Fitting two helices to a bacterial nucleoid-associated protein

The nucleoid-associated protein HYZ27_01990 offers a binder a chemically mixed surface. Its helices expose leucines and methionines, which are favorable to bury, among glutamines and arginines, which need hydrogen-bond partners if they lose their water. A binder has to cover the first kind while accommodating the second.

The target sequence is: MDLSNLMQMAGQLREQLAQAQAQARELRIEGEAGGGLVRVVMNGQHEVLEIVIDPKALADKALLEDLLRAAFNQASARVQESVRDRMGGFARSFGIDLSALGLGR

The starting design, an 86-residue minibinder with two helices, is: SSSSSFSPSKRRKIRKIKSKLERIPILINLAPFFLDLAFERRKREAGKGRSILEVHRDLRRAQRNYYNDIEDMIDDTVDEIEELED

The two are predicted to dock like this:
């Protein structure tokens, strides 16, 4: 039990945290609705990076609002799935036993 | 060589620091699952008159706060280790 070992561990954890946040920021996840009439792109921090609307969707305000809601919800759900999948791979590369945490099923 | 110089008080602090550091990797690796639960909760609440933008903003804030809290735990632990070194 050495203070320098604890400091080294803290440094490694700081790097691990920075890597997790950087990986989330680099993700690009798309949600869509209406057969692609509305598309929303997010990163792993749920930042909206792009919204693309086909002119056909502009003809009806209520339709556009429904399509936007659906595309946002799909993008958000896919972001969470993608982040979860990457953290599973991250845990394995650090030797964490996923079966002990209930994650590898 | 210096292991006998640690007081009982210092040894208790070292054990607390080690325990905290050992829990942080678990928090980092489970972050998506904790945030997924918060997302599902907020999604159900969105059907009760909350706008999609409010739900989206709350999700971004929750994720940022979760990682900021972990960073603060690491920073506090480093400060504690530095105090023990002097």
């Amino acid at each position: 039990m050495d203070l320098s070992n604890l400091m080294q561990m803290a440094g490694q954890l700081r790097e691990q945290l920075a890597q997790a946040q950087a990986q989330a920021r680099e993700l690009r996840i798309e949600g869509e609705a209406g057969g692609g009439l509305v598309r929303v792109v997010m990163n792993g921090q749920h930042e909206v990076l792009e919204i693309v609307i086909d002119p056909k969707a502009l003809a009806d305000k209520a339709l556009l609002e429904d399509l936007l809601r659906a595309a946002f919800n799909q993008a958000s759900a896919r972001v969470q799935e993608s982040v979860r999948d990457r953290m599973g791979g991250f845990a394995r590369s650090f030797g964490i036993d996923l079966s002990a945490l209930g994650l590898g099923r | 060589s210096s292991s006998s110089s640690f007081s009982p008080s210092k040894r208790r602090k070292i054990r607390k620091i080690k325990s905290k550091l050992e829990r942080i990797p678990i928090l980092i690796n489970l972050a998506p699952f904790f945030l997924d639960l918060a997302f599902e909760r907020r999604k159900r609440e969105a059907g009760k008159g909350r706008s999609i933008l409010e739900v989206h903003r709350d999700l971004r804030r929750a994720q940022r706060n979760y990682y900021n809290d972990i960073e603060d735990m690491i920073d506090d632990t480093v400060d504690e280790i530095e105090e023990l070194e002097d």

All structures here are computed, and every gain, loss or tie is an estimate rather than a measurement. Each design makes substitutions in the best binder so far, which we call the working design.

Do E82V and L84K make the binder less sticky toward the target? No, it is predicted to be about equally sticky. At the end of the binder's second helix, Val82 only grazes the target's Met7, where glutamate lay against it, and Lys84 gives up leucine's contact with the target's Leu3. This end seems forgiving, and the starting design stays.

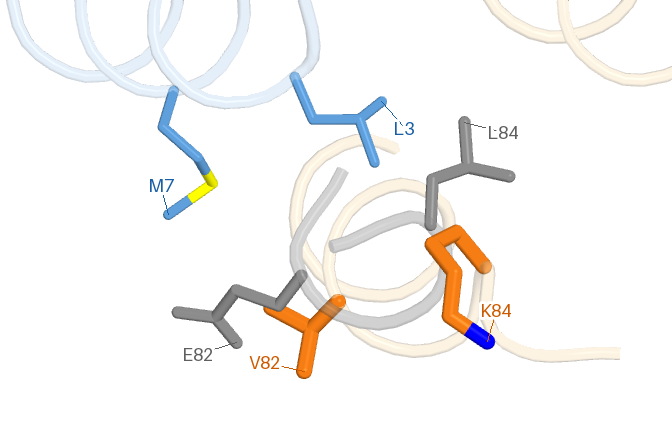
E82V and L84K near the target's Leu3 and Met7, with the old binder laid onto the new pose, old side chains gray, new ones orange and target residues blue. Only one of the repeated predictions is pictured each time, with dashes for its possible hydrogen bonds; the discussion ignores those that don't recur across predictions.

How does a design with I24Y, L30I and P32Q compare in affinity? It is predicted to fall short of the working design. In the first helix, Tyr24 keeps isoleucine's contact with the target's Leu13, but Ile30 loses the target's Leu103, and Gln32 trades the target's Val83 and Arg84 for Met87. Poorer nonpolar coverage may be the cost, and all three are dropped.

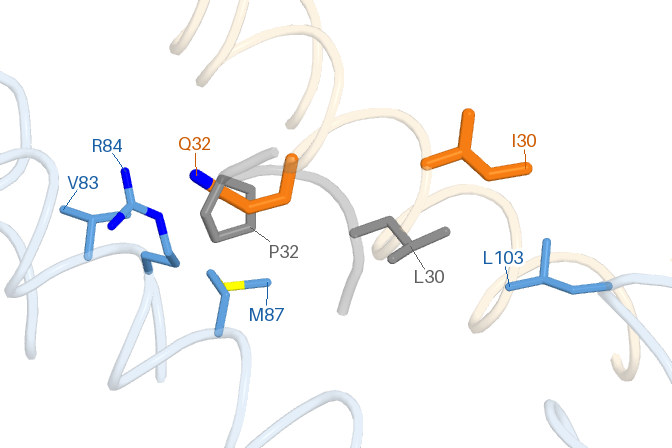
P32Q and L30I with the target's Val83, Arg84, Met87 and Leu103.

Where do I28F and R60Q land? They are predicted to be on par with the working design. Phe28 leaves the target's Gln16, keeps Leu17 and reaches Ala20 and Met87. Gln60 replaces arginine's salt bridge to the target's Glu47 with a hydrogen bond to the backbone of His46. The exchanges may offset each other, and neither is kept.

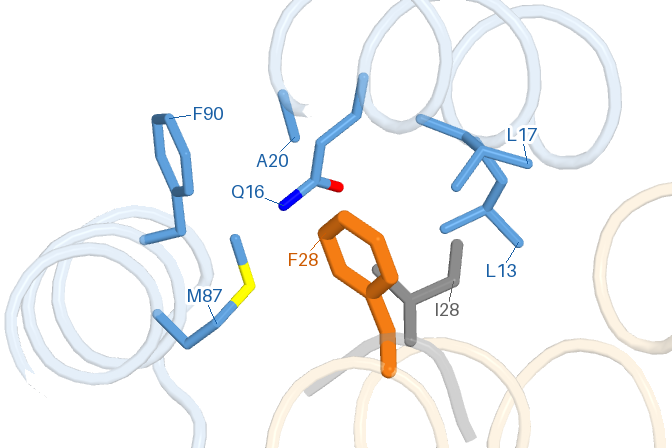
I28F with the target's Gln16, Leu17, Ala20 and Met87.

What happens to predicted affinity with L53F and H56N? It rises. Early in the second helix, Leu53 has no lasting contact, whereas Phe53 rests on the target's Phe72. Asn56 keeps histidine's hydrogen bond to the target's His46 backbone and shifts its packing from Met42 and His46 to Phe72. Better burial of that ring plausibly helps, though the credit cannot be divided. Both enter the working design.

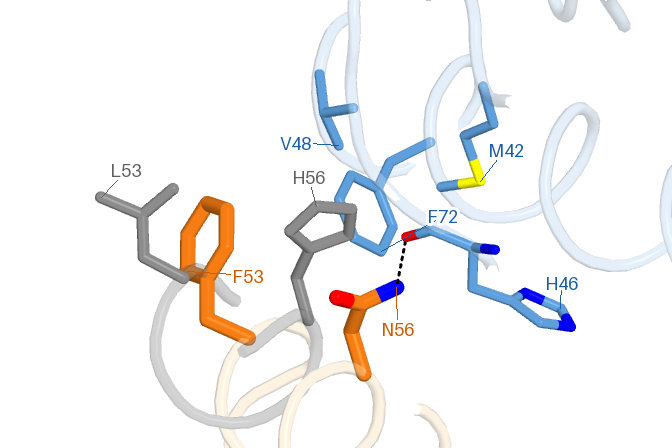
H56N and L53F with the target's Met42, His46 and Phe72.

Do F33L and L84V raise binding? They don't; predicted binding is flat. Leu33 keeps phenylalanine's contacts with the target's Met87 and Leu98 but loses Arg84, while Val84 meets the target's Leu3 as leucine does. Smaller nonpolar side chains seem adequate here, but the working design is unchanged.

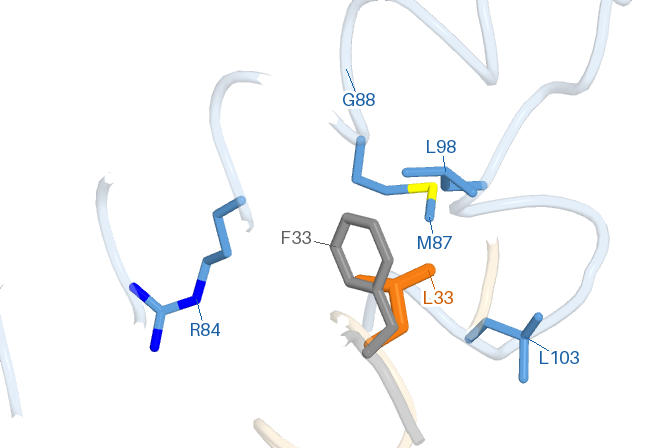
F33L with the target's Arg84, Met87 and Leu98.

What's the verdict on I17Y, L37D and I52L? The prediction is indifferent, with no real change. Tyr17 loosens isoleucine's contact with the target's Leu6, and Asp37 loses leucine's faint touch on the target's Leu103. Leu52 covers the target's Arg69 and Phe72, just like its isomer. The lost contacts appear marginal, and nothing is carried forward.

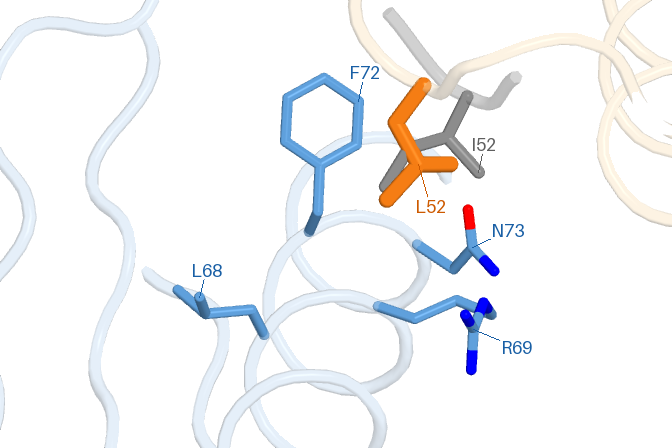
I52L with the target's Arg69, Phe72 and Asn73.

With I14V and E22V, does the binder become less sticky? No, its modelled grip is about the same. The shorter Val14 contacts the target's Met1 instead of Leu3, and Val22 loses glutamate's glancing contact with the target's Met9. A valine that meets nothing has little to bury, and both substitutions are set aside.

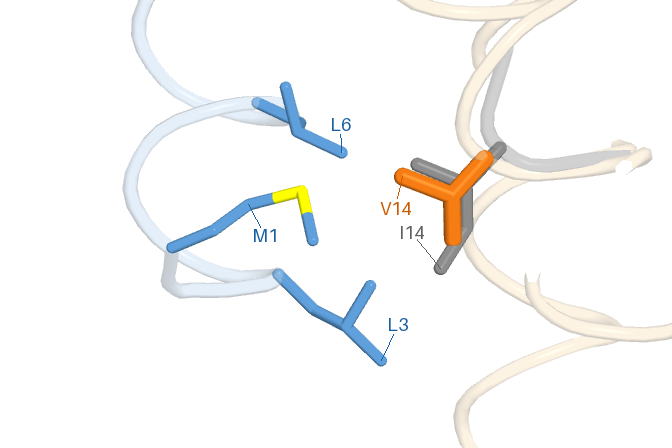
I14V with the target's Met1, Leu3 and Leu6.

How do I74W and E85V measure up against the working design? They fall far short in predicted affinity. Ile74 sits against the target's Ala10, Leu13 and Arg14, and Glu85 against its Leu3. The new design cannot be placed reliably on the target, so its contacts are unknown. Tryptophan may be too bulky for isoleucine's seat, but that is an inference. Both are discarded.

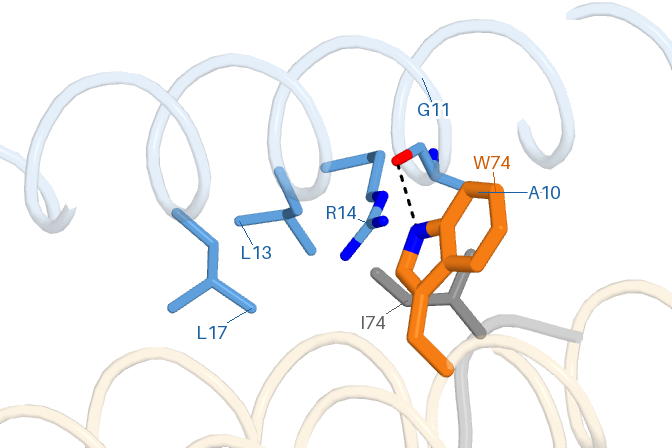
I74W with the target's Ala10, Leu13, Arg14 and Leu17.

Where does a design with I28K, D36Y and I74E land? It is predicted to land far below the working design, again without a trustworthy pose. Charges replace Ile28, which lies on the target's Gln16 and Leu17, and Ile74, while tyrosine removes Asp36's salt bridge to the target's Arg84. Burying charge against leucines is a likely penalty, although the causes cannot be separated. None is kept.

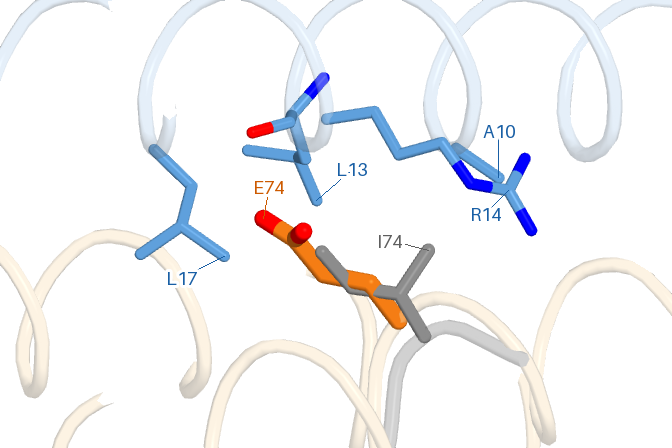
I74E, with the variant laid onto the earlier design's pose, beside the target's Ala10, Leu13, Arg14 and Leu17.

How does predicted affinity respond to R60S and Q63Y? It holds steady. Ser60 exchanges arginine's packing on the target's His46 and Glu47 for a hydrogen bond to the Gln45 backbone. Tyr63 keeps glutamine's contact with the target's Gln45, adds His46 and hydrogen-bonds to Gln80. This polar loop seems to accept several arrangements, so the working design stands.

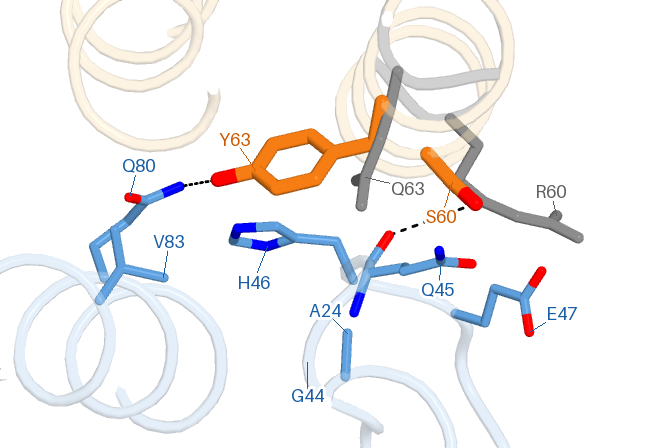
Q63Y and R60S with the target's Gln45, His46, Glu47 and Gln80.

Do F6Y and I52V strengthen binding? They do, according to the prediction. In the binder's opening loop, Tyr6 brushes the target's Met1, Asp2 and Leu3, where phenylalanine makes no consistent contact. Val52 keeps isoleucine's partners, the target's Arg69 and Phe72. Such small differences do not clearly explain the gain, but both substitutions are carried forward.

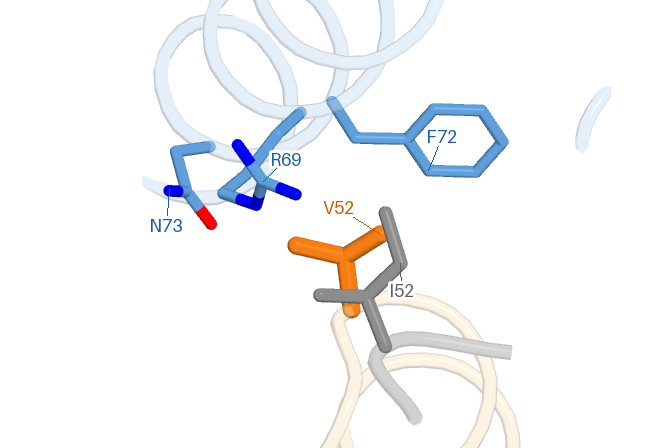
I52V with the target's Arg69, Phe72 and Asn73.

What's the binding verdict on F39R and L59F? It is unfavorable, with weaker predicted binding. Arg39 leaves the target's Gln80, which phenylalanine covers, to lie on His46 and hydrogen-bond to Ser76. Phe59 meets the target's His46, as leucine does. The new hydrogen bond may not repay the loss of a ring over Gln80, and the pair is rejected.

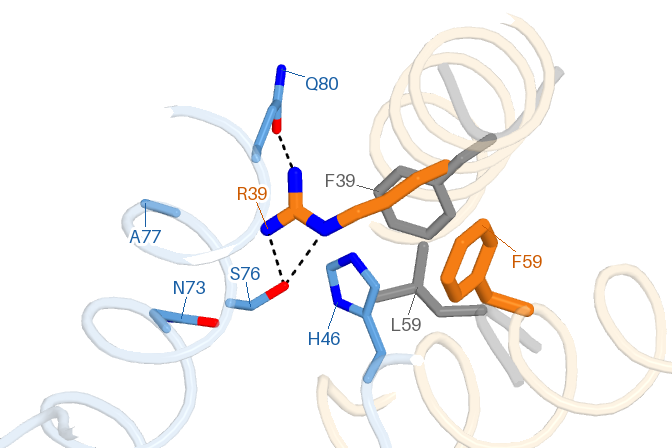
F39R and L59F with the target's His46, Ser76 and Gln80.

Is the binder less sticky with I28V, F39L and I70T? Yes, it is predicted to be. Val28 only skims the target's Leu17 and Met87, where isoleucine sits firmly on Gln16 and Leu17. Leu39 similarly loosens the contact with the target's Gln80, and Thr70 replaces isoleucine with a polar group against the target's Leu17. All three shrink, probably leaving the interface underfilled, and none stays.

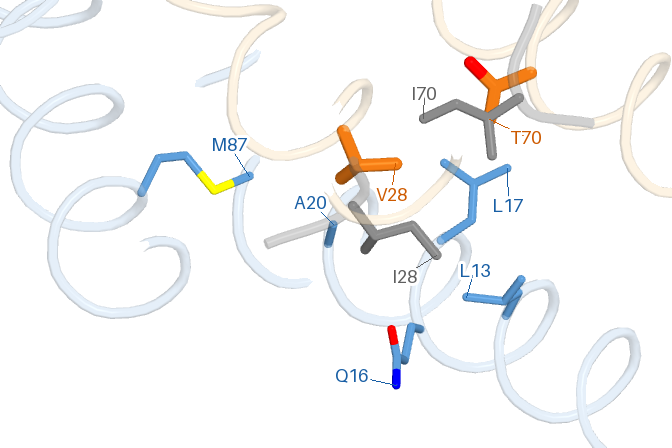
I28V and I70T with the target's Gln16, Leu17 and Met87.

How do P25G and S51T compare with the working design? They match it closely in predicted affinity. Gly25 retains only a trace of proline's contact with the target's Leu13, but the binder's Ile28 now reaches that leucine and may compensate. Position 51, in the binder's connecting loop, has no stable contact as serine or threonine. Neither is adopted.

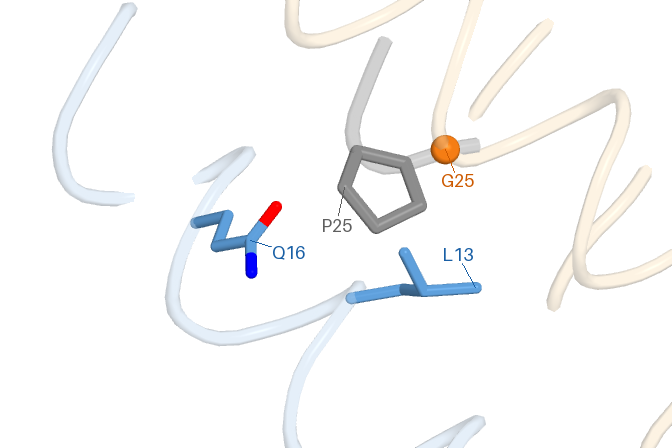
P25G with the target's Leu13 and Gln16.

Where do L59F, D75N and L84G land? They are on par in predicted binding. Phe59 again takes leucine's place on the target's His46, Asn75 turns a salt bridge with the target's Arg14 into a hydrogen bond, and Gly84 nearly lets go of the target's Leu3. Nothing is kept, but the tolerance of Phe59 here points to F39R as the likelier problem in their earlier pairing.

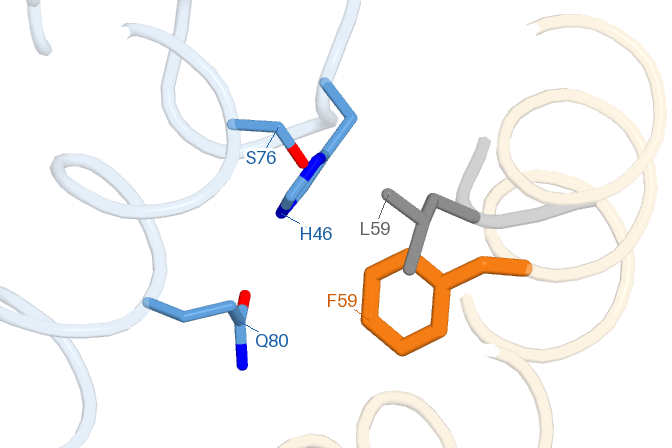
L59F with the target's His46, Ser76 and Gln80.

What do I24W, L37M and V52A do to predicted affinity? It falls sharply. Trp24 contacts the target's Leu13, like isoleucine, Met37 loses the target's Leu103, and Ala52 keeps the target's Phe72 but loses Arg69. Alanine may be too small, or tryptophan awkward, yet the contacts do not account for so large a drop. All are dropped.

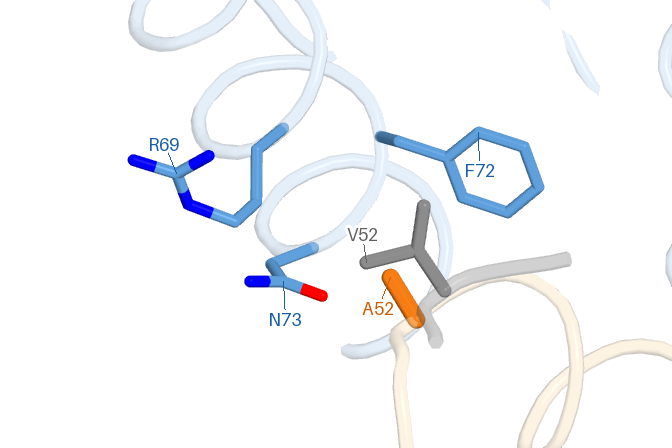
V52A with the target's Arg69, Phe72 and Asn73.

Do D36L and I74S raise binding? They don't; predicted binding is far weaker. Leu36 lies against the target's Gln80, to which aspartate hydrogen-bonds. Ser74 hardly reaches the target's Ala10 and Arg14 and loses Leu13 altogether. With large, charged and small polar replacements all appearing in much poorer designs, position 74 seems to need a closely fitting nonpolar side chain. The working design stays.

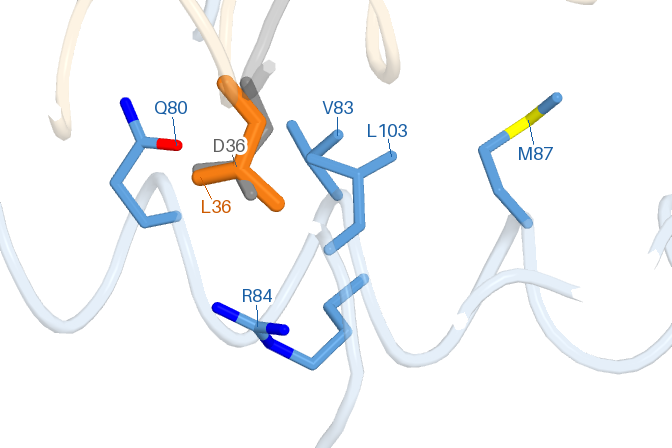
D36L with the target's Gln80, Val83, Arg84 and Leu103.

What's the verdict on F33L, D36L and L59F? It is favorable, with stronger predicted binding. Leu33 keeps the target's Leu98 and Leu103 while releasing Met87 and Leu101. Leu36 trades aspartate's hydrogen bond for packing across the target's Gln80, Val83, Arg84 and Leu103, and Phe59 stays on the target's His46. The smaller residue 33 may leave room for Leu36, though no substitution is isolated. All three are kept, and the result casts further suspicion on I74S in the previous design.

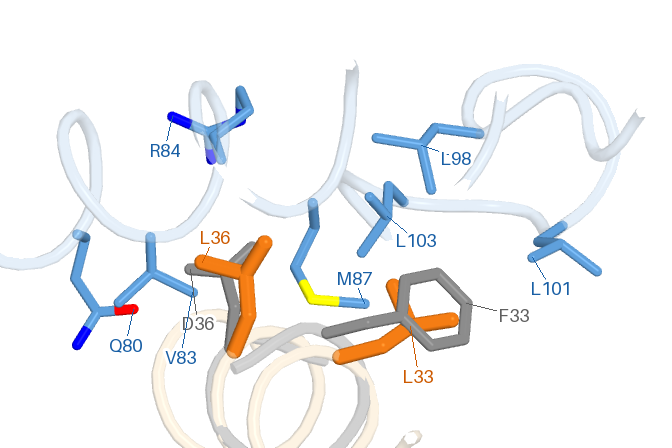
F33L and D36L with the target's Gln80, Val83, Arg84, Leu98 and Leu103.

Do S4E and L37A make the binder less sticky? No, it is predicted to hold about equally well. Position 4 stays clear of the target as serine or glutamate, and Ala37 still reaches the target's Leu103, so leucine's extra bulk seems dispensable. Neither is retained.

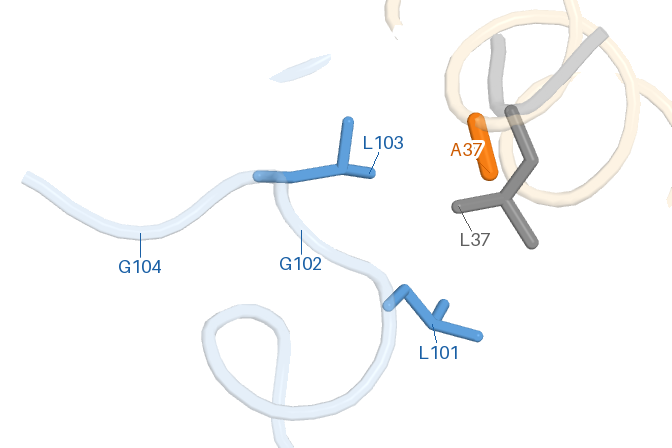
L37A with the target's Leu101, Gly102, Leu103 and Gly104.

The best design overall carries F6Y, F33L, D36L, I52V, L53F, H56N and L59F. It is predicted to bind far better than the start, with a confidently modelled interface.

Its sequence is: SSSSSYSPSKRRKIRKIKSKLERIPILINLAPLFLLLAFERRKREAGKGRSVFEVNRDFRRAQRNYYNDIEDMIDDTVDEIEELED

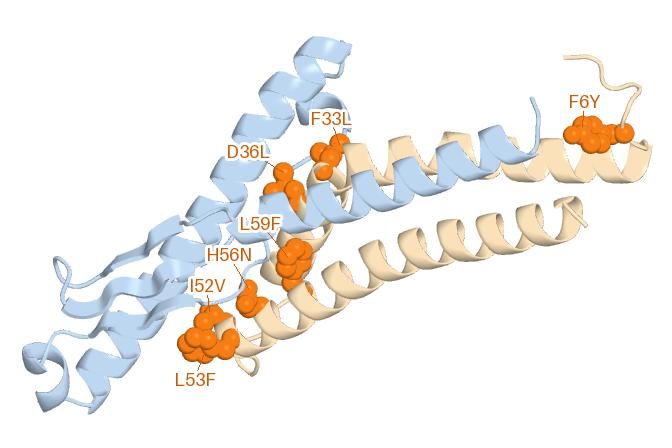
The final complex, with the target pale blue, the binder pale orange and side chains that differ from the start as orange spheres.

Along the target's first helix, the predictions favor medium-sized nonpolar side chains: the binder's Leu21 and Ile74 around the target's Ala10 and Leu13, and Ile28 and Ile70 on its Leu17. Ile74 looks the most sensitive, although it is never changed alone. The binder's Leu33 and Leu36 suit the patch around the target's Val83, Leu98 and Leu103, and an aromatic ring at binder position 39 suits its Gln80. Around the target's Phe72 and His46, the favored binder arrangement is Val52, Phe53 and a hydrogen-bonding Asn56, with leucine or phenylalanine at 59.

The binder's tips and its polar positions 60, 63 and 75 look more permissive, and individual salt bridges appear replaceable. The predictions disfavor charge at binder positions 28, 39 and 74, shrinking 28, 39 and 70 together, and changing the size of Ile74. Large aromatics at 24 and alanine at 52 also deserve caution, since they appear only in designs predicted to bind more weakly.